# Mutating a minibinder against a bacterial thiol-disulfide oxidoreductase

The target is a bacterial thiol-disulfide oxidoreductase.

Target sequence: MKPLLLFDGYCLLCQASVHFILKYERDDSLQFAPLHAEISQKILSEHGLDSNYVDSLVFYNGKECLVKSDAALMAASYLKLPWSILKFLSVLPKFLRDPVYDWIAKNRYRWFGKDTSCLLPTPELENRFHQD

Starting binder sequence: DDPYYDDEFLRNHPGAIINLNFYYDQGYGYYSPRQIRRILRRFFRLNRRGYFSRFIVRHARRFYRRVRRDQ

Here is the predicted structure of the unmutated complex.
Amino acid sequence: MKPLLLFDGYCLLCQASVHFILKYERDDSLQFAPLHAEISQKILSEHGLDSNYVDSLVFYNGKECLVKSDAALMAASYLKLPWSILKFLSVLPKFLRDPVYDWIAKNRYRWFGKDTSCLLPTPELENRFHQD
Amino acid sequence: DDPYYDDEFLRNHPGAIINLNFYYDQGYGYYSPRQIRRILRRFFRLNRRGYFSRFIVRHARRFYRRVRRDQ
Repeated sequence: MKPLLLFDGYCLLCQASVHFILKYERDDSLQFAPLHAEISQKILSEHGLDSNYVDSLVFYNGKECLVKSDAALMAASYLKLPWSILKFLSVLPKFLRDPVYDWIAKNRYRWFGKDTSCLLPTPELENRFHQD
Repeated sequence: DDPYYDDEFLRNHPGAIINLNFYYDQGYGYYSPRQIRRILRRFFRLNRRGYFSRFIVRHARRFYRRVRRDQ
């Protein structure tokens, strides 16, 4: 199964991050879905996660959901060099990485802004995105 | 004369600037540089009292400068 990155479709930082991934990805193996989409809510409920309280990023590999900094670092591993080097931050224990992630996530709308709806990329990339 | 990127749309959907920048980077050609500059000038007018976050305003300014430079 192709890996699926669930992202906050209302957060401008997340929108910019998805476009960064699309620009610098090594191949086209990643799929994307906003957290509010039906497929995302189904996956989250099947894994015991509340879609209303997930802090933004979830990486789903078909078997388990990675959250917070684990999801971010896994997504970075799909990028071209030198950006894929960021995956090596996973050597830091979660108790160090996740508070930094949580601090950014808590302030993401205030710092970066919010959109009232998720905007899709062009039809050229539509098959990479799972909107309802 | 772009009815899609009117004041109401830009106030509610600042992420459209990020998408527009991405389309320009990819060379899809959905909007001419003149149209993009018009949209961005409208966006800046709406931000007179700091309505938008610093992040998106900075993003839009870098994009505007790049579009003008490429002319």

Every structure and outcome here is a prediction, with no binding experiment behind it.

## 1. What do His13Phe and Phe55Met do?

In the binder, loop residue His13 hydrogen-bonds to the target's Ser117 and touches Leu119, while Phe55 in helix 4 rests against the target's Leu12, Ala16 and Phe112. Together, the mutations are predicted to impair binding severely. No reliable complex emerges, so either could be responsible, and the starting design stays.

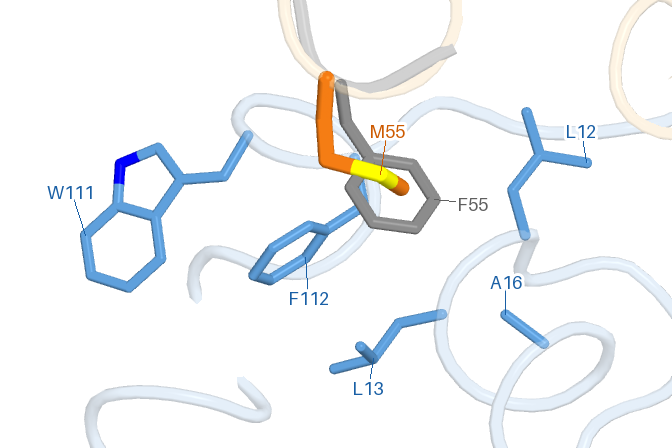
Phe55Met overlaid on the earlier pose near target Leu12, Ala16 and Phe112, with the old side chain gray, the new one orange and target residues blue. In every panel, a dashed line is a polar contact in that particular model; the text goes by what most predictions agree on, which may be fewer bonds.

## 2. How does His13Asn fare?

This candidate replaces only the histidine beside target Ser117 and Leu119. Binding is predicted to improve greatly, making this the best design so far. Asn13 touches target Asp115 and hydrogen-bonds to the Thr116 side chain and the backbone of Thr116 and Ser117, while binder Phe9 gains contact with target Leu119. A compact amide, able to both donate and accept hydrogen bonds, probably suits this exposed backbone.

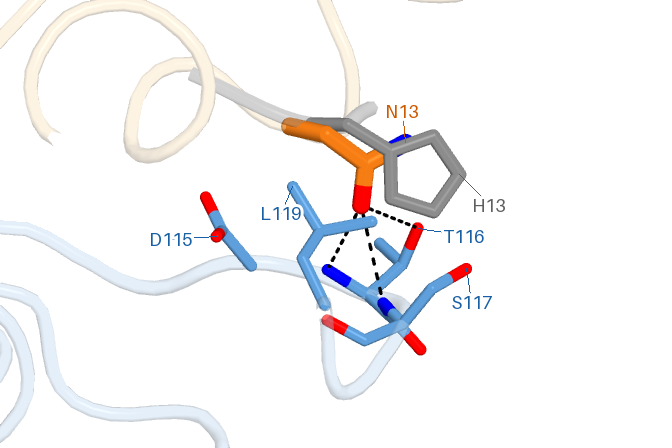
His13Asn beside target Asp115, Thr116, Ser117 and Leu119.

## 3. What happens with Gly15Leu and Phe55Glu?

The binder's Gly15, in helix 2, hydrogen-bonds through its backbone to target Asp115; binder Phe55 covers target Leu12, Ala16 and Phe112. This pair is predicted to impair binding sharply and is dropped. The binder cannot be placed with confidence. Leucine may crowd a tight spot, or glutamate may bury a charge in a nonpolar patch.

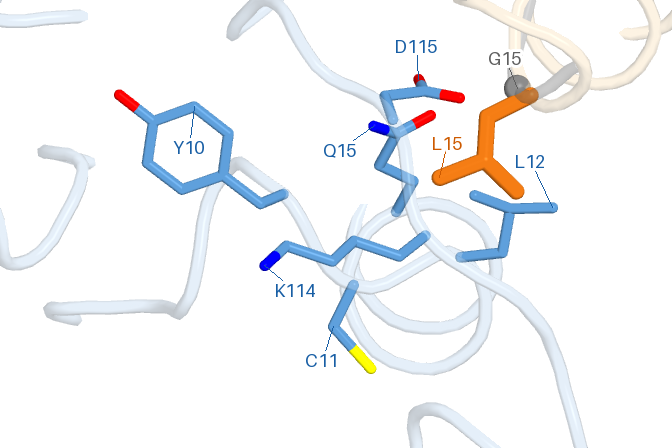
Gly15Leu overlaid on the earlier pose near target Leu12, Gln15 and Asp115.

## 4. What about Ala16Pro and Phe22Met?

In binder helix 2, Ala16 grazes target Asp115 and Leu119, and Phe22 lies against target His19, Leu22 and Leu125. The candidate is predicted to impair binding greatly, leaves no trustworthy interface and is discarded. Proline could distort the helix, and methionine may fill the ring's space poorly.

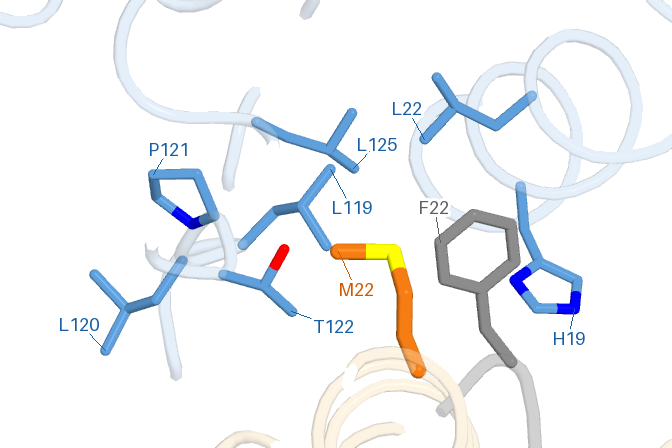
Phe22Met near target His19, Leu22 and Leu125.

## 5. How do Asn19Ser and Tyr23Phe compare?

Also in helix 2, Asn19 hydrogen-bonds to target His19 and the Leu120 backbone, and touches Pro121. Binder Tyr23 touches target Pro121 and Thr122 and bonds to the Pro121 backbone. Binding is predicted to be badly impaired, so neither mutation stays. The modelled complex is uncertain, but shortening one side chain and removing the other's hydroxyl could cost those hydrogen bonds.

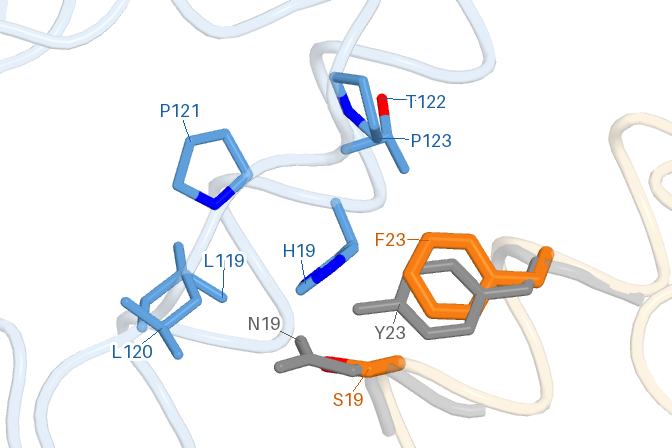
Asn19Ser and Tyr23Phe near target His19, Leu120, Pro121 and Thr122.

## 6. What does Ile56Gln do?

Ile56, in binder helix 4, leans on target Leu12. Glutamine is predicted to impair binding strongly, and isoleucine stays. Gln56 still reaches Leu12 and adds a hydrogen bond to the target's Phe112 backbone, but binder Phe55 loses its Leu12 contact. The new bond apparently cannot make up for poorer hydrophobic packing.

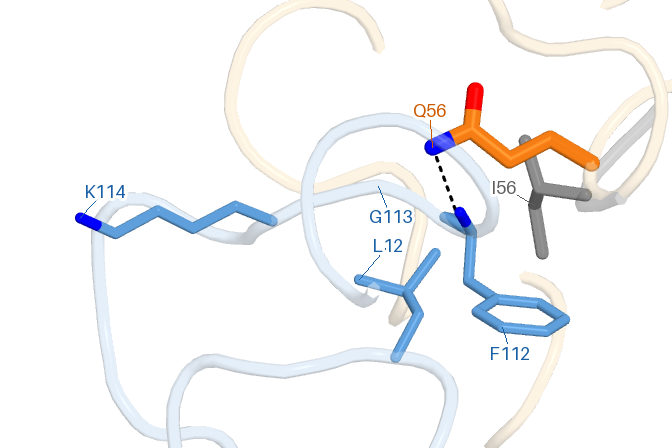
Ile56Gln beside target Leu12 and Phe112.

## 7. Where do Asn19Gln and Val67Ala lead?

Binder Asn19 links target His19 with Leu120 and Pro121, whereas Val67 in helix 4 has no lasting target contact. The pair is predicted to improve binding and joins the best design so far. Gln19 keeps the Leu120 backbone bond and trades His19 and Pro121 for Leu119. Binder Asn13 shifts a hydrogen bond from target Thr116 to Ser117 and also reaches Leu119, while binder Phe22 meets target Lys23. The longer amide may fit this loop better, though neither mutation is tested alone.

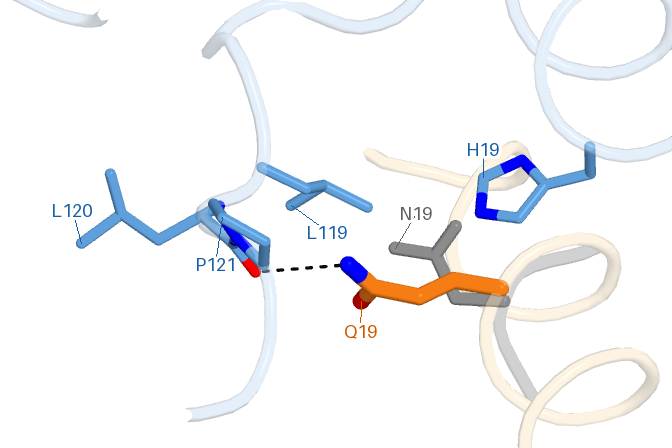
Asn19Gln near target His19, Leu119 and Leu120.

## 8. What follows from Asp25Gln and Tyr28Lys?

Asp25, in binder helix 2, forms a salt bridge with target Lys23, and Tyr28 in the following loop touches target Glu124. These mutations are predicted to impair binding and are set aside. Gln25 makes only a hydrogen bond to Lys23, and Lys28 touches Glu124 without forming a salt bridge. Some contacts with target Leu119 and Thr122 also disappear. Losing the charge pair or the ring could explain the result.

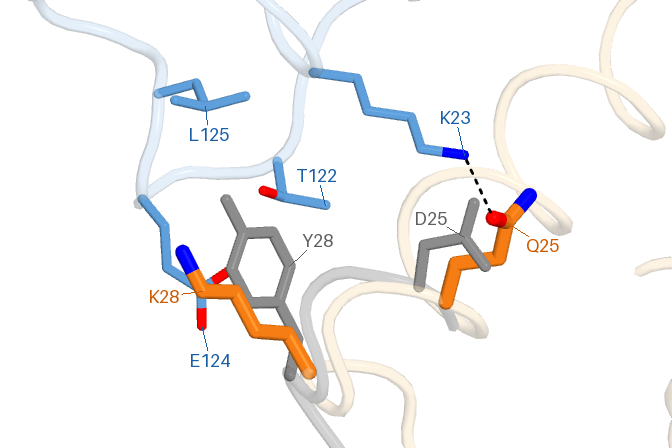
Asp25Gln and Tyr28Lys near target Lys23 and Glu124.

## 9. How do Tyr28Arg and Tyr30Ala fare?

Both binder loop tyrosines touch target Glu124; Tyr30 also hydrogen-bonds to it and contacts target Thr122. Replacing them is predicted to impair binding, so both remain. Arg28 gains a salt bridge with Glu124, but Ala30 makes no stable contact, and contacts with target Asp115 and Leu119 thin out. The charge pair may not repay the lost aromatic surface.

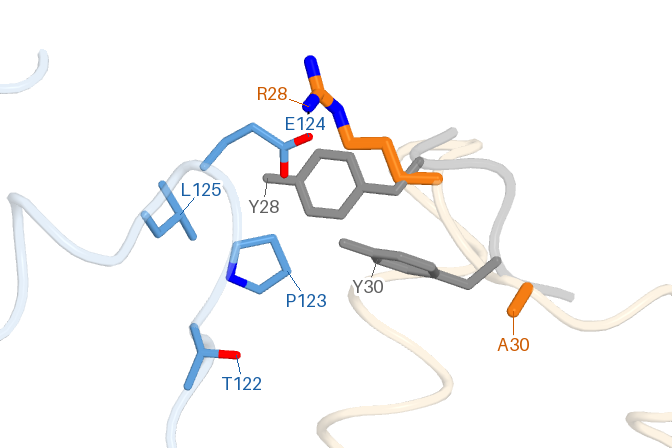
Tyr28Arg and Tyr30Ala near target Thr122 and Glu124.

## 10. What happens with Asn13Asp?

Binder Asn13 now touches target Asp115 and Leu119 and hydrogen-bonds with Thr116 and Ser117. Although similar in shape, aspartate is predicted to impair binding severely and is rejected. There is no dependable complex to inspect, but the carboxylate cannot donate hydrogen bonds and may repel Asp115.

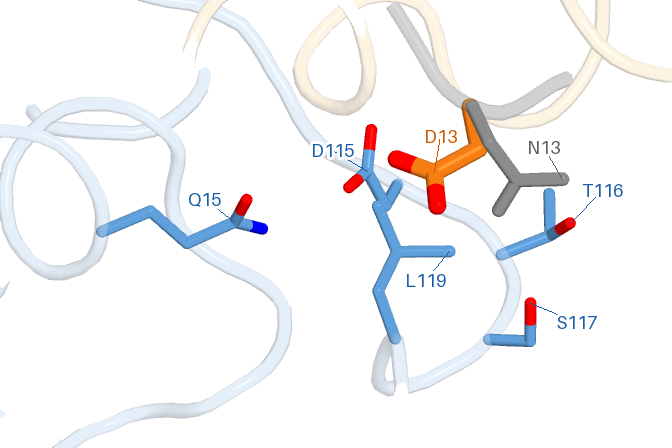
Asn13Asp overlaid on the earlier pose beside target Asp115, Thr116 and Ser117.

## 11. What do Pro3His and Arg49Asp do?

Neither of these binder loop residues touches the target consistently. Mutating both is predicted to improve binding, and the candidate becomes the best design so far. His3 and Asp49 make no lasting contact either, so the interface does not explain the gain.

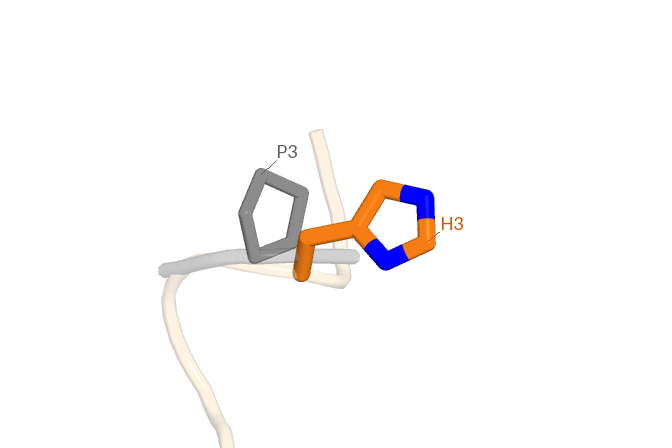
Pro3His, with no target residue near enough to draw.

## 12. How do Phe9Trp and Asn12Thr compare?

In binder helix 1, Phe9 touches target Leu119, and Asn12 rests on target Thr116, hydrogen-bonding to it through its own backbone. The candidate is predicted to impair binding and is dropped. Trp9 keeps the Leu119 contact and Thr12 the backbone bonds, but binder Tyr30 loses its contact with target Thr122 and its bond to Glu124. With other contacts rearranging too, the binder may be seated less well.

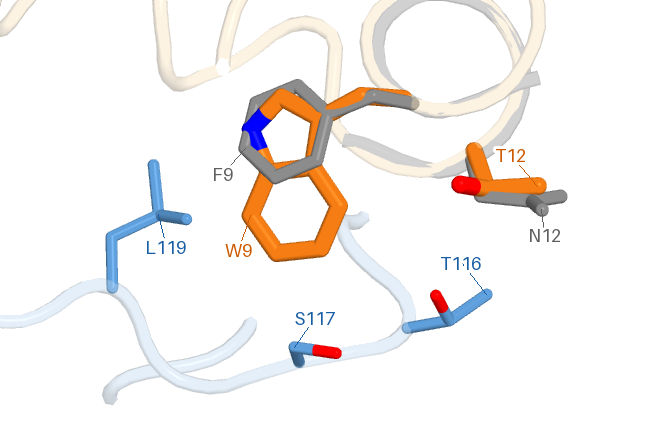
Phe9Trp and Asn12Thr near target Thr116, Ser117 and Leu119.

## 13. What about Asn12His and Ser53Leu?

Binder Asn12 pairs with target Thr116, while Ser53, in a binder loop, touches target Phe112 and hydrogen-bonds to its backbone. Binding is predicted to be heavily impaired, and neither mutation is kept. The binder's placement is unclear. Leucine cannot make serine's side-chain hydrogen bond, though histidine may share the blame.

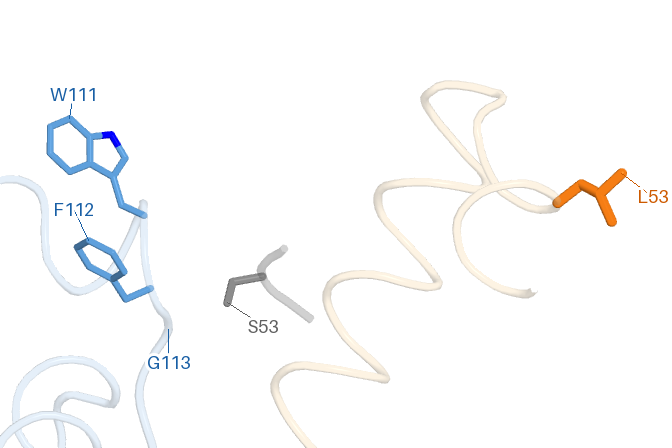
Ser53Leu overlaid on the earlier pose beside target Trp111, Phe112 and Gly113.

## 14. Where does Asn13His lead?

This candidate restores the starting residue where binder Asn13 engages target Asp115, Thr116, Ser117 and Leu119. The reversal is predicted to impair binding, so asparagine stays. His13 retains only the Leu119 contact, suggesting that the amide's hydrogen bonds matter.

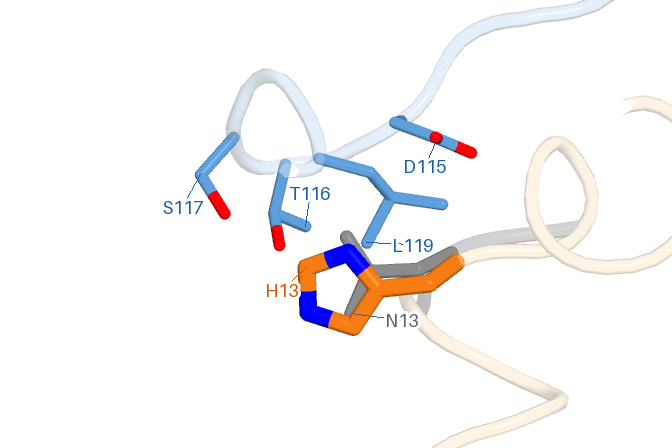
Asn13His beside target Asp115, Thr116, Ser117 and Leu119.

## 15. How does Ile18Phe fare?

Ile18, in binder helix 2, nestles among the target's helical Leu12, Gln15, Ala16 and His19. Phenylalanine is predicted to impair binding and is not adopted. Phe18 loses Gln15, and although binder Phe55 gains target Leu13, contacts with target Leu119 and Lys23 are lost elsewhere. The bulkier ring may nudge the helix out of position.

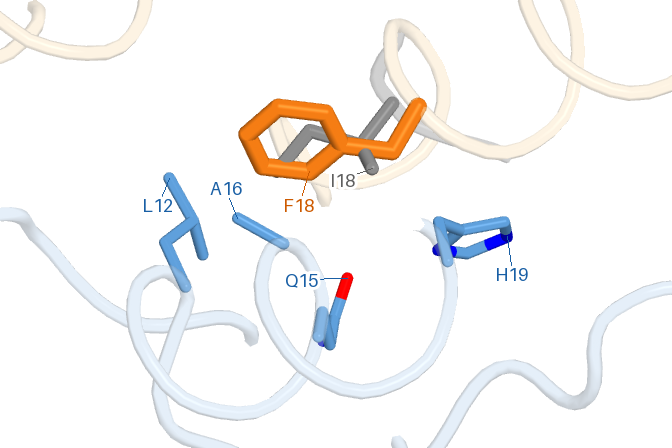
Ile18Phe among target Leu12, Gln15, Ala16 and His19.

## 16. What follows from Gly15Tyr and Tyr30Gln?

The binder's Gly15 backbone bonds to target Asp115, and binder Tyr30 engages target Thr122 and Glu124. This combination is predicted to impair binding drastically and is discarded. No convincing complex forms in the model. Tyrosine may not fit where glycine does, or the Tyr30 ring may be missed.

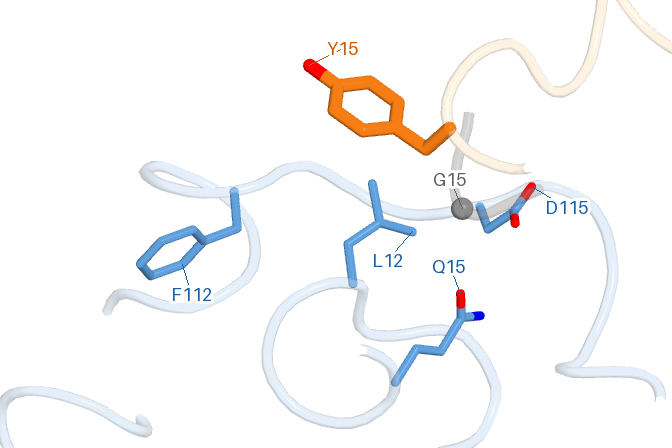
Gly15Tyr near target Leu12, Gln15, Phe112 and Asp115.

## 17. What does Asn13Leu do?

Leucine replaces the binder amide that hydrogen-bonds to target Thr116 and Ser117. It is predicted to impair binding greatly and is rejected. The new contacts cannot be read reliably, but a nonpolar side chain would probably leave the loop's polar groups without a partner.

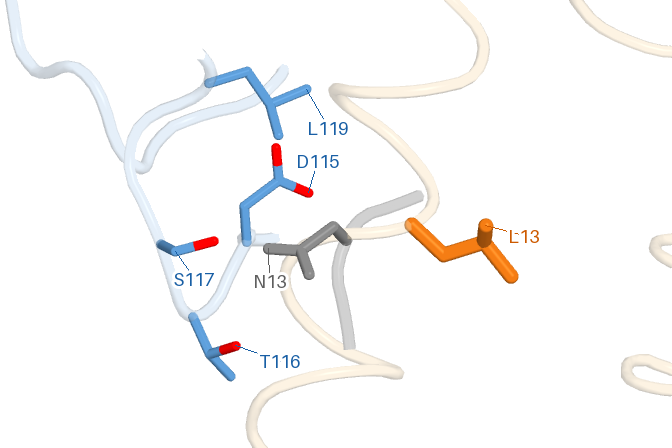
Asn13Leu beside target Asp115, Thr116, Ser117 and Leu119.

## What this target wants from a binder

The best design overall is candidate 11, carrying Pro3His, His13Asn, Asn19Gln, Arg49Asp and Val67Ala. Together, these are predicted to improve binding greatly over the start, and the interface is modelled with confidence.

Final binder sequence: DDHYYDDEFLRNNPGAIIQLNFYYDQGYGYYSPRQIRRILRRFFRLNRDGYFSRFIVRHARRFYRRARRDQ

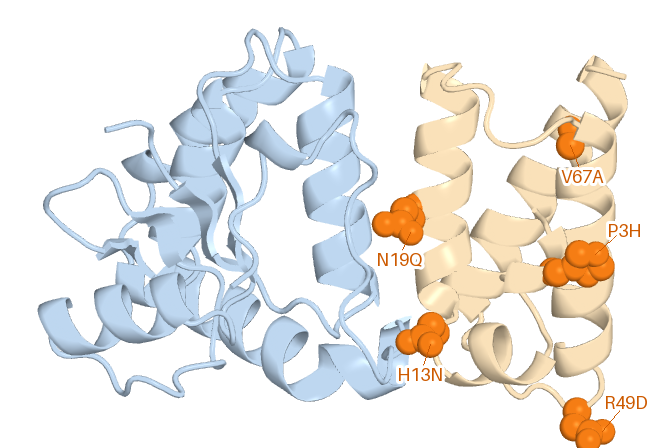
The final complex, with the target pale blue, the binder pale orange and side chains that differ from the start as orange spheres.

Along the target's long loop, the predictions favor neutral hydrogen-bonding partners. The clearest is binder Asn13, which outperforms histidine, aspartate and leucine in single swaps. Binder Gln19, Tyr23 and Ser53 also bond to the target's backbone, while binder Asn12 and Gly15 offer backbone bonds of their own.

Against the target's helical surface, they favor fitted hydrophobic side chains: binder Pro14, Ile18, Phe55 and Ile56 around target Leu12, and binder Phe22 against target His19 and Leu22. They also favor keeping the binder's acidic Asp25 opposite target Lys23, and its aromatic Tyr28 and Tyr30 beside target Glu124, though that evidence comes from paired mutations.

In the binder, the predictions argue against a negative or nonpolar side chain at position 13, a bulky ring at 18, a polar amide at 56 and, less certainly, a large side chain at 15.